# Antibody variants against a glycine-rich surface of cytochrome C

A glycine-rich loop gives an antibody few side chains to grip. On cytochrome C from Aquaspirillaceae, such a loop lies among exposed nonpolar residues and positively charged side chains, so a binder must accommodate bare backbone, greasy patches and charge within one footprint. All structures and binding effects described here came from computation rather than measurement.

Target sequence: MKLRWMLSAATLLLLTQAQAADPKAVEAMMQKNGCFACHSVEQKIIGPSYRDVAKRYAGQPEMVAKLVTKVKNGGGGVWGNMGMPPHPTLKDDDIHAMIDWVLKH

Starting antibody Fv: VH: QITLKESGPTLVKPTQTLTLTCTFSGFSSSTSFVIDSWIRQPPGKALEWLASIFFIDDKANNPSLKSRLTVTKDTSKNQVVLTMTNMDPVDTATYYCARDARPPGSDGSIVIWGQGTLVTVSS VL: DIQMTQSPSSLSTSVGDRVTITCRASQDIGYALAWYQQKPGKAPKLLIYAADKLQSGVASRFSGSGSGTDFTFTISSLQPEDVATYFCQQADSYPLTFGQGTKLEIK

Predicted structure:
Amino acid sequence: MKLRWMLSAATLLLLTQAQAADPKAVEAMMQKNGCFACHSVEQKIIGPSYRDVAKRYAGQPEMVAKLVTKVKNGGGGVWGNMGMPPHPTLKDDDIHAMIDWVLKH
Amino acid sequence: QITLKESGPTLVKPTQTLTLTCTFSGFSSSTSFVIDSWIRQPPGKALEWLASIFFIDDKANNPSLKSRLTVTKDTSKNQVVLTMTNMDPVDTATYYCARDARPPGSDGSIVIWGQGTLVTVSS
Amino acid sequence: DIQMTQSPSSLSTSVGDRVTITCRASQDIGYALAWYQQKPGKAPKLLIYAADKLQSGVASRFSGSGSGTDFTFTISSLQPEDVATYFCQQADSYPLTFGQGTKLEIK
Repeated sequence: MKLRWMLSAATLLLLTQAQAADPKAVEAMMQKNGCFACHSVEQKIIGPSYRDVAKRYAGQPEMVAKLVTKVKNGGGGVWGNMGMPPHPTLKDDDIHAMIDWVLKH
Repeated sequence: QITLKESGPTLVKPTQTLTLTCTFSGFSSSTSFVIDSWIRQPPGKALEWLASIFFIDDKANNPSLKSRLTVTKDTSKNQVVLTMTNMDPVDTATYYCARDARPPGSDGSIVIWGQGTLVTVSS
Repeated sequence: DIQMTQSPSSLSTSVGDRVTITCRASQDIGYALAWYQQKPGKAPKLLIYAADKLQSGVASRFSGSGSGTDFTFTISSLQPEDVATYFCQQADSYPLTFGQGTKLEIK
């Protein structure tokens, strides 16, 4: 009868692994995938600055899933003539971490 | 003057591979932010986007055709090349190339299409 | 894939008249909508991008409006040189897709 209470703590610890990624690790991943060729935090290059993206979507948590899809599939027209390339090999969780990082600016 | 010209065969047989070249003229050598696209228009039908290639070498292909399409670029020749395998009579269309470019020192984009080339697929 | 539906498919009107063409997207595309003009035997020409922004060098009688799924293209006063087919294109996501076009003629 005493062996059945040990499973709850391990399960709870596994669920906490879904927390926010380390900002420096996210920035390194964005650099490796070419995000900063078209974007910066403060200045528009080809695409919007990340500060402008964060301002546009402030208070809209429902838009996170749409932004993940936008990064994965690519496209444009909202921010200008040029579209963003698709990123079909990026994992959705990694894109989600990138979007969370972008939206905190 | 900025121009785009499609070149390649105008008649191919079913199952053959089509290769079309788009040659760009009149762009400054410092124009580095471009997206080049291939689009076709079957006679009497809507335009269909085929593929795009980005200045950072990323690509997007129409998923309905993606196993048949290859897009490459040769920056030294100012060319983008479409290769389309296993041609069929339903692929008969006018094929266009297009460029979306941001000139140096400009906030605006230049969007230019070529005149197009009719490719007929028949025995 | 996002389907783009234009209305009407053809339109015949007089010089000086206001022309309105509509485009509906099968899903929300935000402002990612362009309008093109194509004359017979000619390359398509971009007129409007991002739903309402006039491309450089395009006459001010052309305009666009709308967001989400419903978009409108307007010629404020039709000119003889505006006889063409007009079509919309969504740029929100790949595959990029086009409307079937609206053929505009003068009575």

HC and LC mark the antibody's heavy and light chains, and residues without either label belong to the target. Numbering is sequential along each chain. Each step applied one or two swaps to the best design so far.

## The light-chain loops and CDR-H2

Step 1 made LC p.Tyr31Ile in CDR-L1, where the tyrosine only grazed Arg56, Gly77 and Val78. Predicted affinity rose, and the swap was kept. The isoleucine settled against Val78, suggesting that a compact aliphatic group suited this nonpolar spot better than a ring. Elsewhere, LC Tyr94 gained a hydrogen bond to the Met84 backbone, while HC Ser109 and LC Tyr49 lost contacts with Asn81.

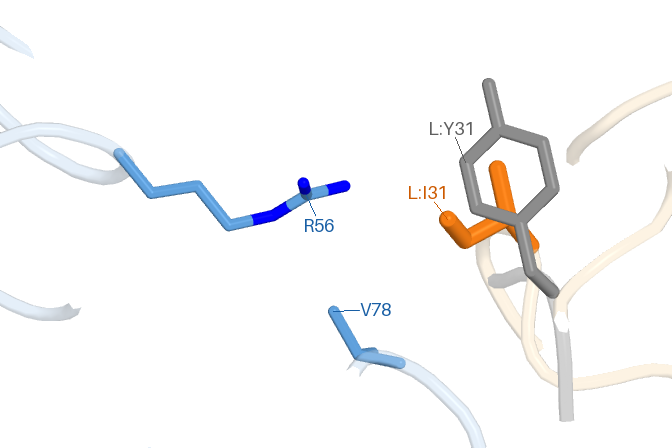
LC p.Tyr31Ile, with the old side chain in gray, the new one in orange, and target Arg56 and Val78 in blue. Each close-up shows one of several predicted models, with close polar atoms joined by dashes; some don't hold up in repeat predictions, and the text doesn't count them.

Step 2 combined HC p.Ser52Tyr + LC p.Asp92Thr. The serine brushed Met82, while the aspartate formed a salt bridge with Lys70 and a backbone hydrogen bond with Gly76. Predicted affinity fell sharply, and the pair was dropped. The variant could not be placed reliably. Loss of the charge pair or crowding by the tyrosine could have been responsible.

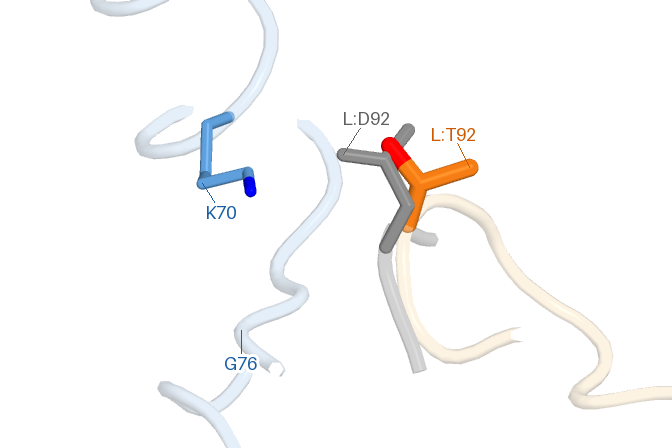
LC p.Asp92Thr near Lys70 and Gly76, with the variant laid onto the earlier design's pose.

Step 3 introduced HC p.Asp58Ile + HC p.Lys59Trp in CDR-H2, where the aspartate lay against Pro85 and the lysine just reached Pro86. The pair was predicted to be harmless but was not retained. Isoleucine preserved the Pro85 contact and tryptophan found no steady partner, so the extra nonpolar surface probably went unused.

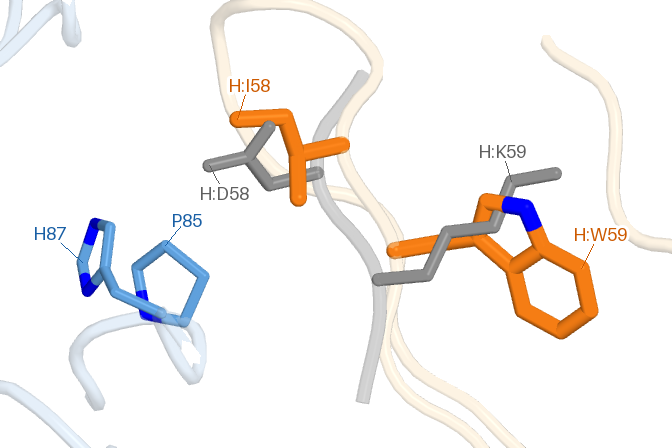
HC p.Asp58Ile + HC p.Lys59Trp beside Pro85 and His87.

## CDR-H3 and the light-chain contacts

Step 4 tested HC p.Arg102Glu + LC p.Ile31Trp. The CDR-H3 arginine touched Ile46 and the like-charged Lys44 and hydrogen-bonded to the Ile45 backbone, while the isoleucine met Val78. The variant was a poorer predicted binder and was set aside. Its pose was uncertain. Any benefit of an acid near Lys44 may have been outweighed by lost arginine contacts or by a bulky ring beside Val78.

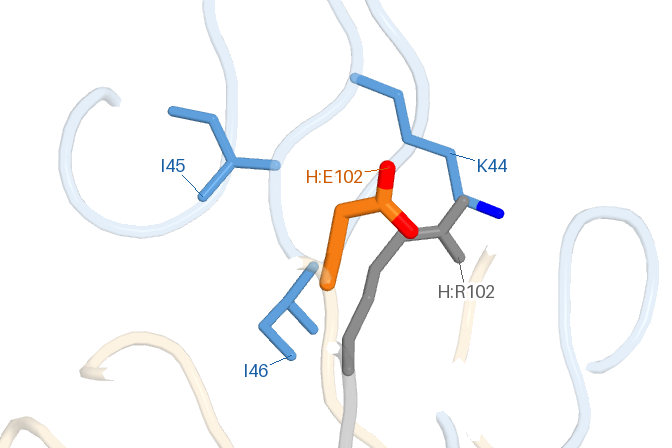
HC p.Arg102Glu with Lys44, Ile45 and Ile46.

Step 5 replaced the same arginine, still against Lys44, Ile45 and Ile46, through HC p.Arg102Trp. Predicted affinity was essentially unchanged, so arginine stayed. Tryptophan rested on Ile46 and Met82, perhaps trading the hydrogen bond evenly for nonpolar contact and relief from repulsion.

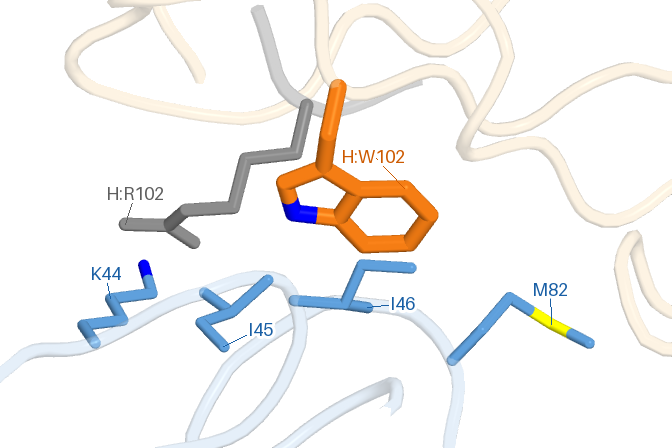
HC p.Arg102Trp among Lys44, Ile45, Ile46 and Met82.

Step 6, HC p.Arg102Ala + LC p.Leu96Tyr, trimmed that arginine beside Lys44 and replaced a CDR-L3 leucine that had no stable target contact. The modelled interaction got stronger, and both swaps were carried forward. Alanine only skimmed Ile46 and Met82, tyrosine lay against Gly75, and HC Ser109 gained contact with Met82. Less charge repulsion and a ring covering exposed backbone were both plausible causes, but neither swap was tested alone.

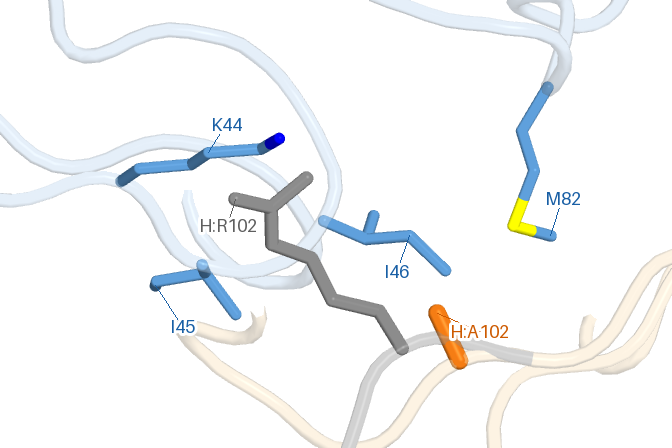
HC p.Arg102Ala with Lys44, Ile45, Ile46 and Met82.

## The glycine-rich loop and its flanks

Step 7 made LC p.Asp28Asn + LC p.Tyr94Arg. The aspartate formed a salt bridge with Lys66, and the tyrosine covered Gly74, Gly75 and Pro86. Predicted affinity was far lower, and neither swap was kept. No dependable pose emerged. The pair removed a flat ring and made the antibody more positive near target lysines, either of which might have been costly.

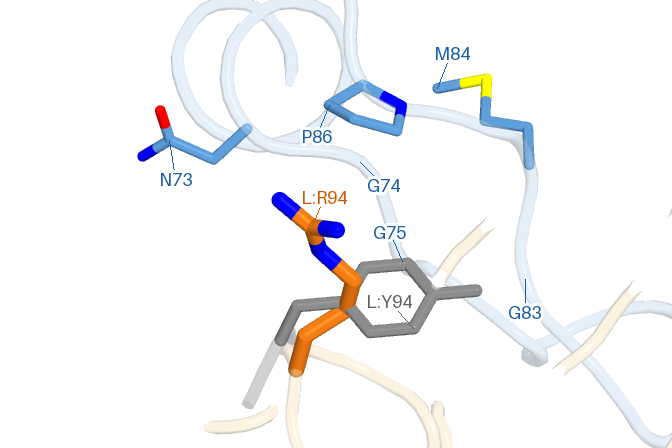
LC p.Tyr94Arg near Gly74, Gly75, Met84 and Pro86.

Step 8, LC p.Ile31Tyr, restored the starting residue where isoleucine contacted Val78. The reversal was predicted to be harmful, and isoleucine remained. Tyrosine made only glancing contact with Arg56 and Gly77, and the salt bridge from LC Asp28 to Lys66 disappeared. As in step 1, the smaller branched side chain appeared to fit better.

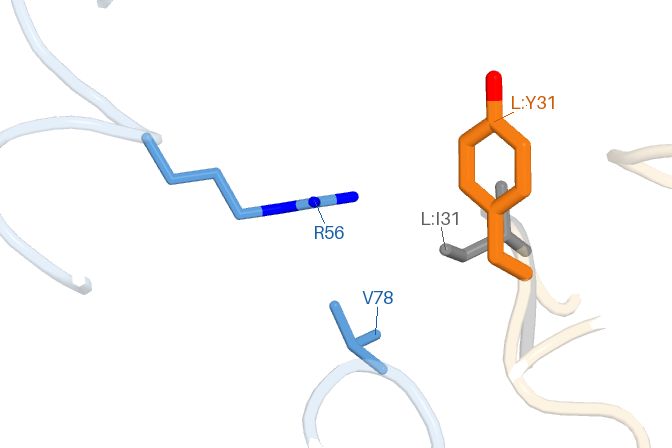
LC p.Ile31Tyr beside Arg56 and Val78.

## The heavy-chain face and CDR-L3

Step 9 paired HC p.Phe54Met + HC p.Asp107Trp. The phenylalanine sat against Met84 and Pro85, whereas the aspartate scarcely reached Lys44. The modelled interaction got much weaker, and the pair was discarded. Without a trustworthy pose, the loss of aromatic packing could not be distinguished from possible crowding by tryptophan.

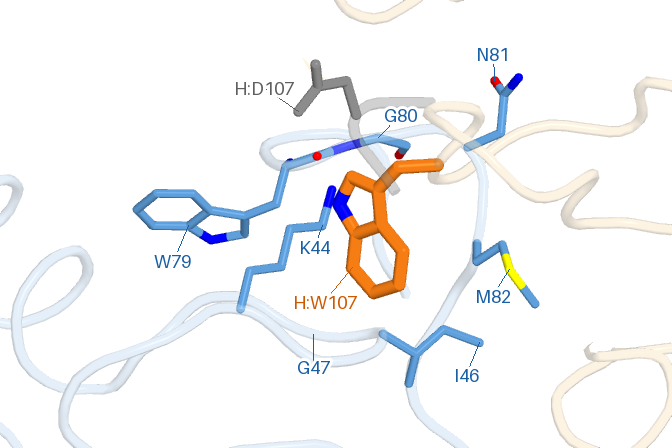
HC p.Asp107Trp near Lys44, Trp79, Asn81 and Met82, superimposed on the earlier design's pose.

Step 10 lengthened that aspartate at the fringe of Lys44 with HC p.Asp107Glu. Predicted affinity held steady, and the swap was not adopted. Glutamate also made only marginal contact with Lys44, so conserving the charge apparently changed little, although HC Ser109 lost contact with Met82.

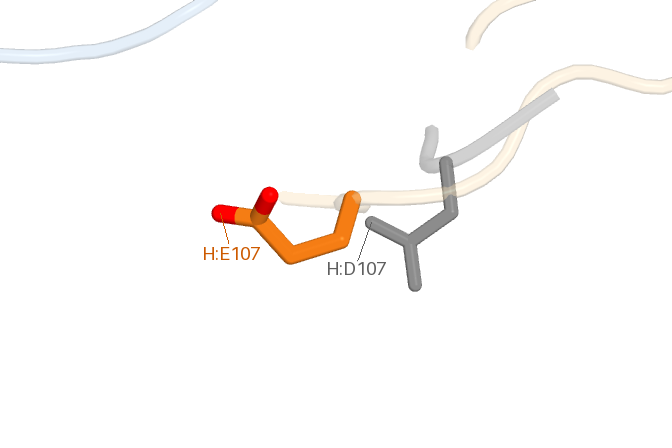
HC p.Asp107Glu, with no target residue close enough to be drawn.

Step 11 introduced HC p.Ile35His + LC p.Tyr96His, where isoleucine contacted Met82 and Gly83 and tyrosine covered Gly75. Predicted affinity fell, and both swaps were rejected. HC His35 retained only Met82, and LC His96 had no lasting contact. The polar imidazole rings probably covered this stretch less well, though their separate effects were unresolved.

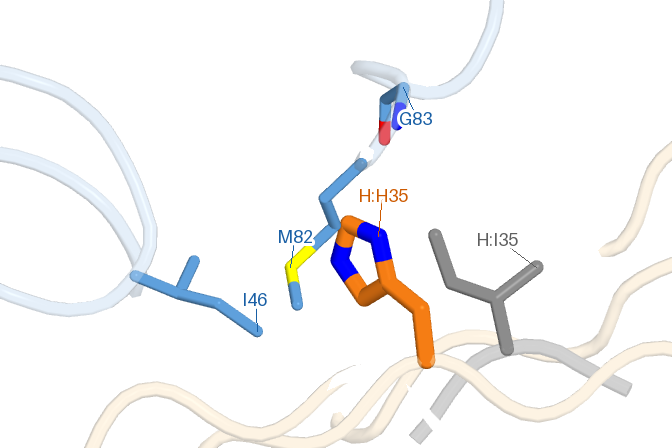
HC p.Ile35His with Ile46, Met82 and Gly83.

Step 12 returned to the aspartate against Pro85 with HC p.Asp58Phe. The result was neither a better nor a poorer predicted binder, and aspartate stayed. Phenylalanine reached both Pro85 and His87. Together with step 3, this suggested a tolerant position where added contact counted for little.

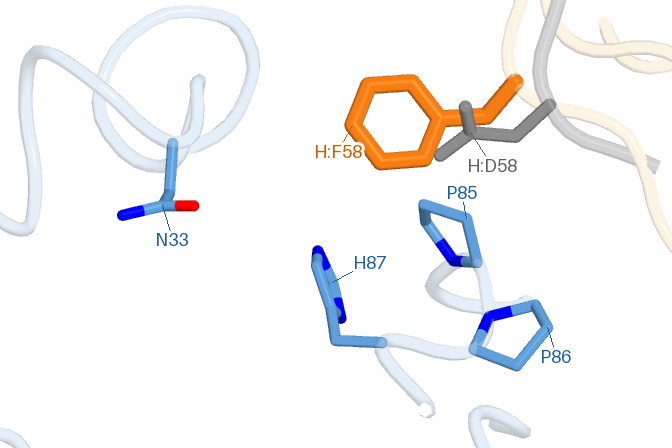
HC p.Asp58Phe near Asn33, Pro85, Pro86 and His87.

Step 13 combined HC p.Ser106Val + LC p.Tyr94Lys. The serine's backbone hydrogen-bonded to Lys44, and the tyrosine lay across Gly74, Gly75 and Pro86. This was a far poorer predicted binder and was abandoned. Its contacts could not be assigned reliably. The parallel with step 7 pointed toward the exchange of LC Tyr94 for a cation, although a second swap complicated each case.

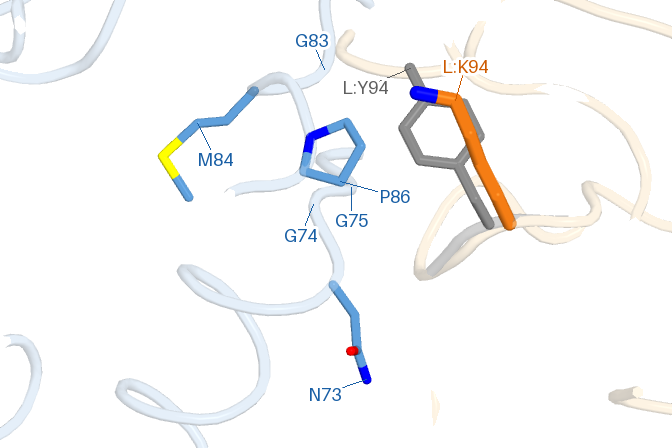
LC p.Tyr94Lys near Gly74, Gly75, Met84 and Pro86, overlaid on the earlier design's pose.

Step 14 enlarged two alanines through HC p.Ala101Leu + LC p.Ala91Leu. The first brushed Met82, and the second shared a backbone hydrogen bond with Gly76. The modelled interaction was about as strong as before, so the alanines remained. HC Leu101 still only grazed Met82, while LC Leu91 added contact with Asn81 and kept the hydrogen bond, which needed no particular side chain. The contacts did not explain the lack of a gain.

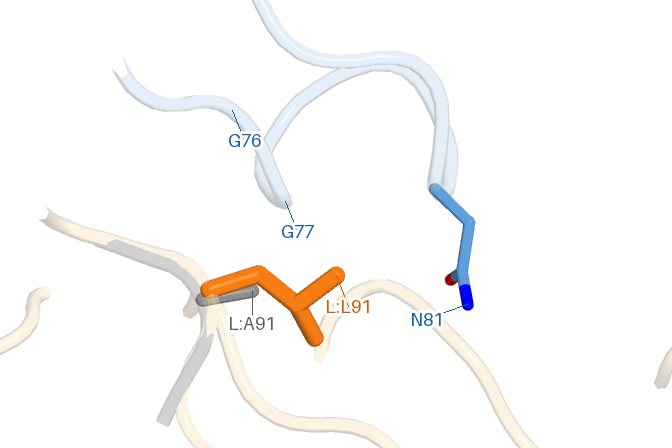
LC p.Ala91Leu beside Gly76, Gly77 and Asn81.

## The isoleucine patch and the interface rim

Step 15 made HC p.Pro104Glu in CDR-H3, where proline lightly touched Ile45. The swap was predicted to be harmless and was not carried forward. Glutamate formed no persistent target contact, suggesting that this position lay mostly outside the interface.

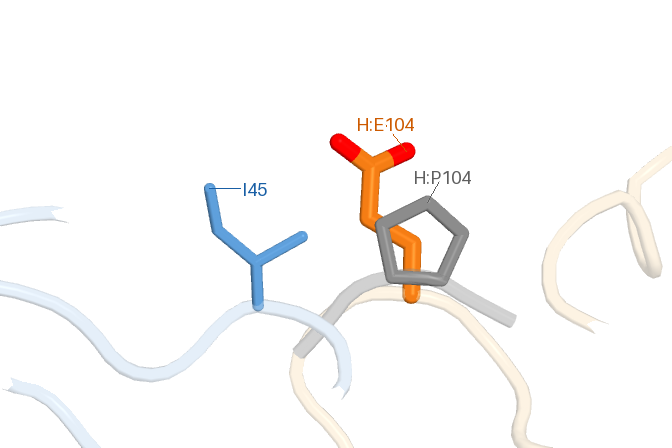
HC p.Pro104Glu near Ile45.

Step 16 tested HC p.Phe33Val + HC p.Ala101Val. The CDR-H1 phenylalanine rested on Ile45 and Ile46, and the alanine skimmed Met82. Predicted affinity hardly moved, leaving the best design so far unchanged. HC Val33 still met both isoleucines, while HC Val101 had no steady partner. New Ile46 contacts from HC Ile35 and HC Ala102 may have compensated for the missing ring.

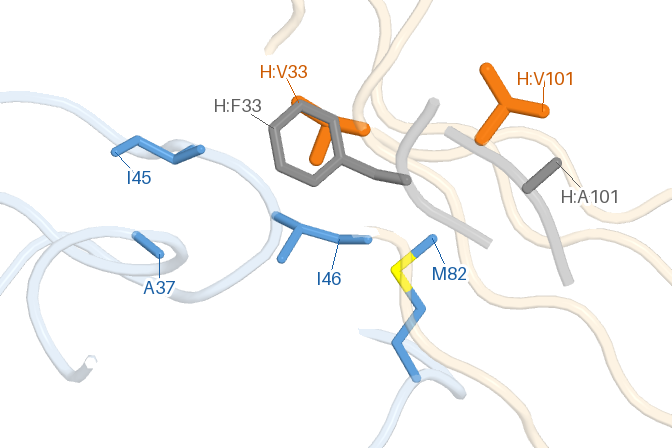
HC p.Phe33Val + HC p.Ala101Val with Ala37, Ile45, Ile46 and Met82.

Step 17 introduced HC p.Phe33Trp + LC p.Gly30Glu. The phenylalanine lay on Ile45 and Ile46, and the CDR-L1 glycine had no stable target contact. Predicted affinity rose sharply, and both swaps were kept. Tryptophan covered the same isoleucines. Glutamate formed a salt bridge with Arg56 and a hydrogen bond with Tyr57, and nestled against Tyr57, Met63, Lys66 and Val78. LC Asp92 also gained a salt bridge with Lys66, while LC Tyr94 lost contact with Pro86. The glutamate's network offered a plausible explanation, but the larger ring could also have contributed, and neither swap was isolated.

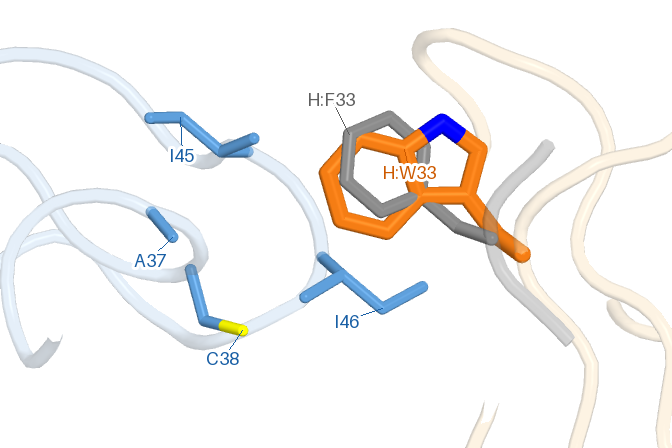
HC p.Phe33Trp beside Ala37, Cys38, Ile45 and Ile46.

## The whole interface

The step 17 variant was the best overall and a far better predicted binder than the starting design. It carried HC p.Phe33Trp + HC p.Arg102Ala + LC p.Gly30Glu + LC p.Tyr31Ile + LC p.Leu96Tyr.

Final antibody Fv: VH: QITLKESGPTLVKPTQTLTLTCTFSGFSSSTSWVIDSWIRQPPGKALEWLASIFFIDDKANNPSLKSRLTVTKDTSKNQVVLTMTNMDPVDTATYYCARDAAPPGSDGSIVIWGQGTLVTVSS VL: DIQMTQSPSSLSTSVGDRVTITCRASQDIEIALAWYQQKPGKAPKLLIYAADKLQSGVASRFSGSGSGTDFTFTISSLQPEDVATYFCQQADSYPYTFGQGTKLEIK

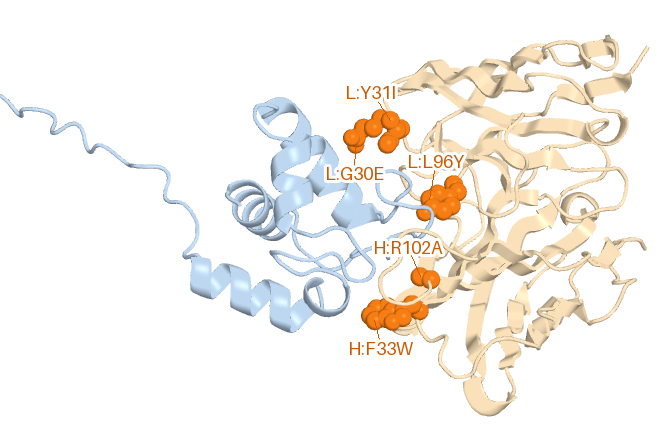
The whole final complex, with the target in pale blue, the antibody in pale orange, and side chains that differ from the start as orange spheres.

The predictions favored acidic light-chain residues facing the target's basic side chains, with LC Glu30 at Arg56 and LC Asp92 at Lys66 and Lys70. Along the glycine-rich loop, they favored compact LC Ile31 against Val78 and designs with the flat rings of LC Tyr94 and LC Tyr96 over the backbone. The preferred heavy chain was nonpolar where the target was: HC Trp33 on Ile45 and Ile46, HC Ile35 and small, neutral HC Ala102 on Met82, and HC Phe54 on Met84 and Pro85. HC positions 58, 59, 101 and 104 and LC position 91 tolerated the swaps tried without predicted benefit.

The predictions argued against a bulky ring at LC position 31, a cation at LC position 94, histidines at HC position 35 and LC position 96, and removal of the light-chain acids or the HC Phe54 ring. Only the preference for isoleucine over tyrosine at LC position 31 rested on single swaps, and the others were inferred from pairs.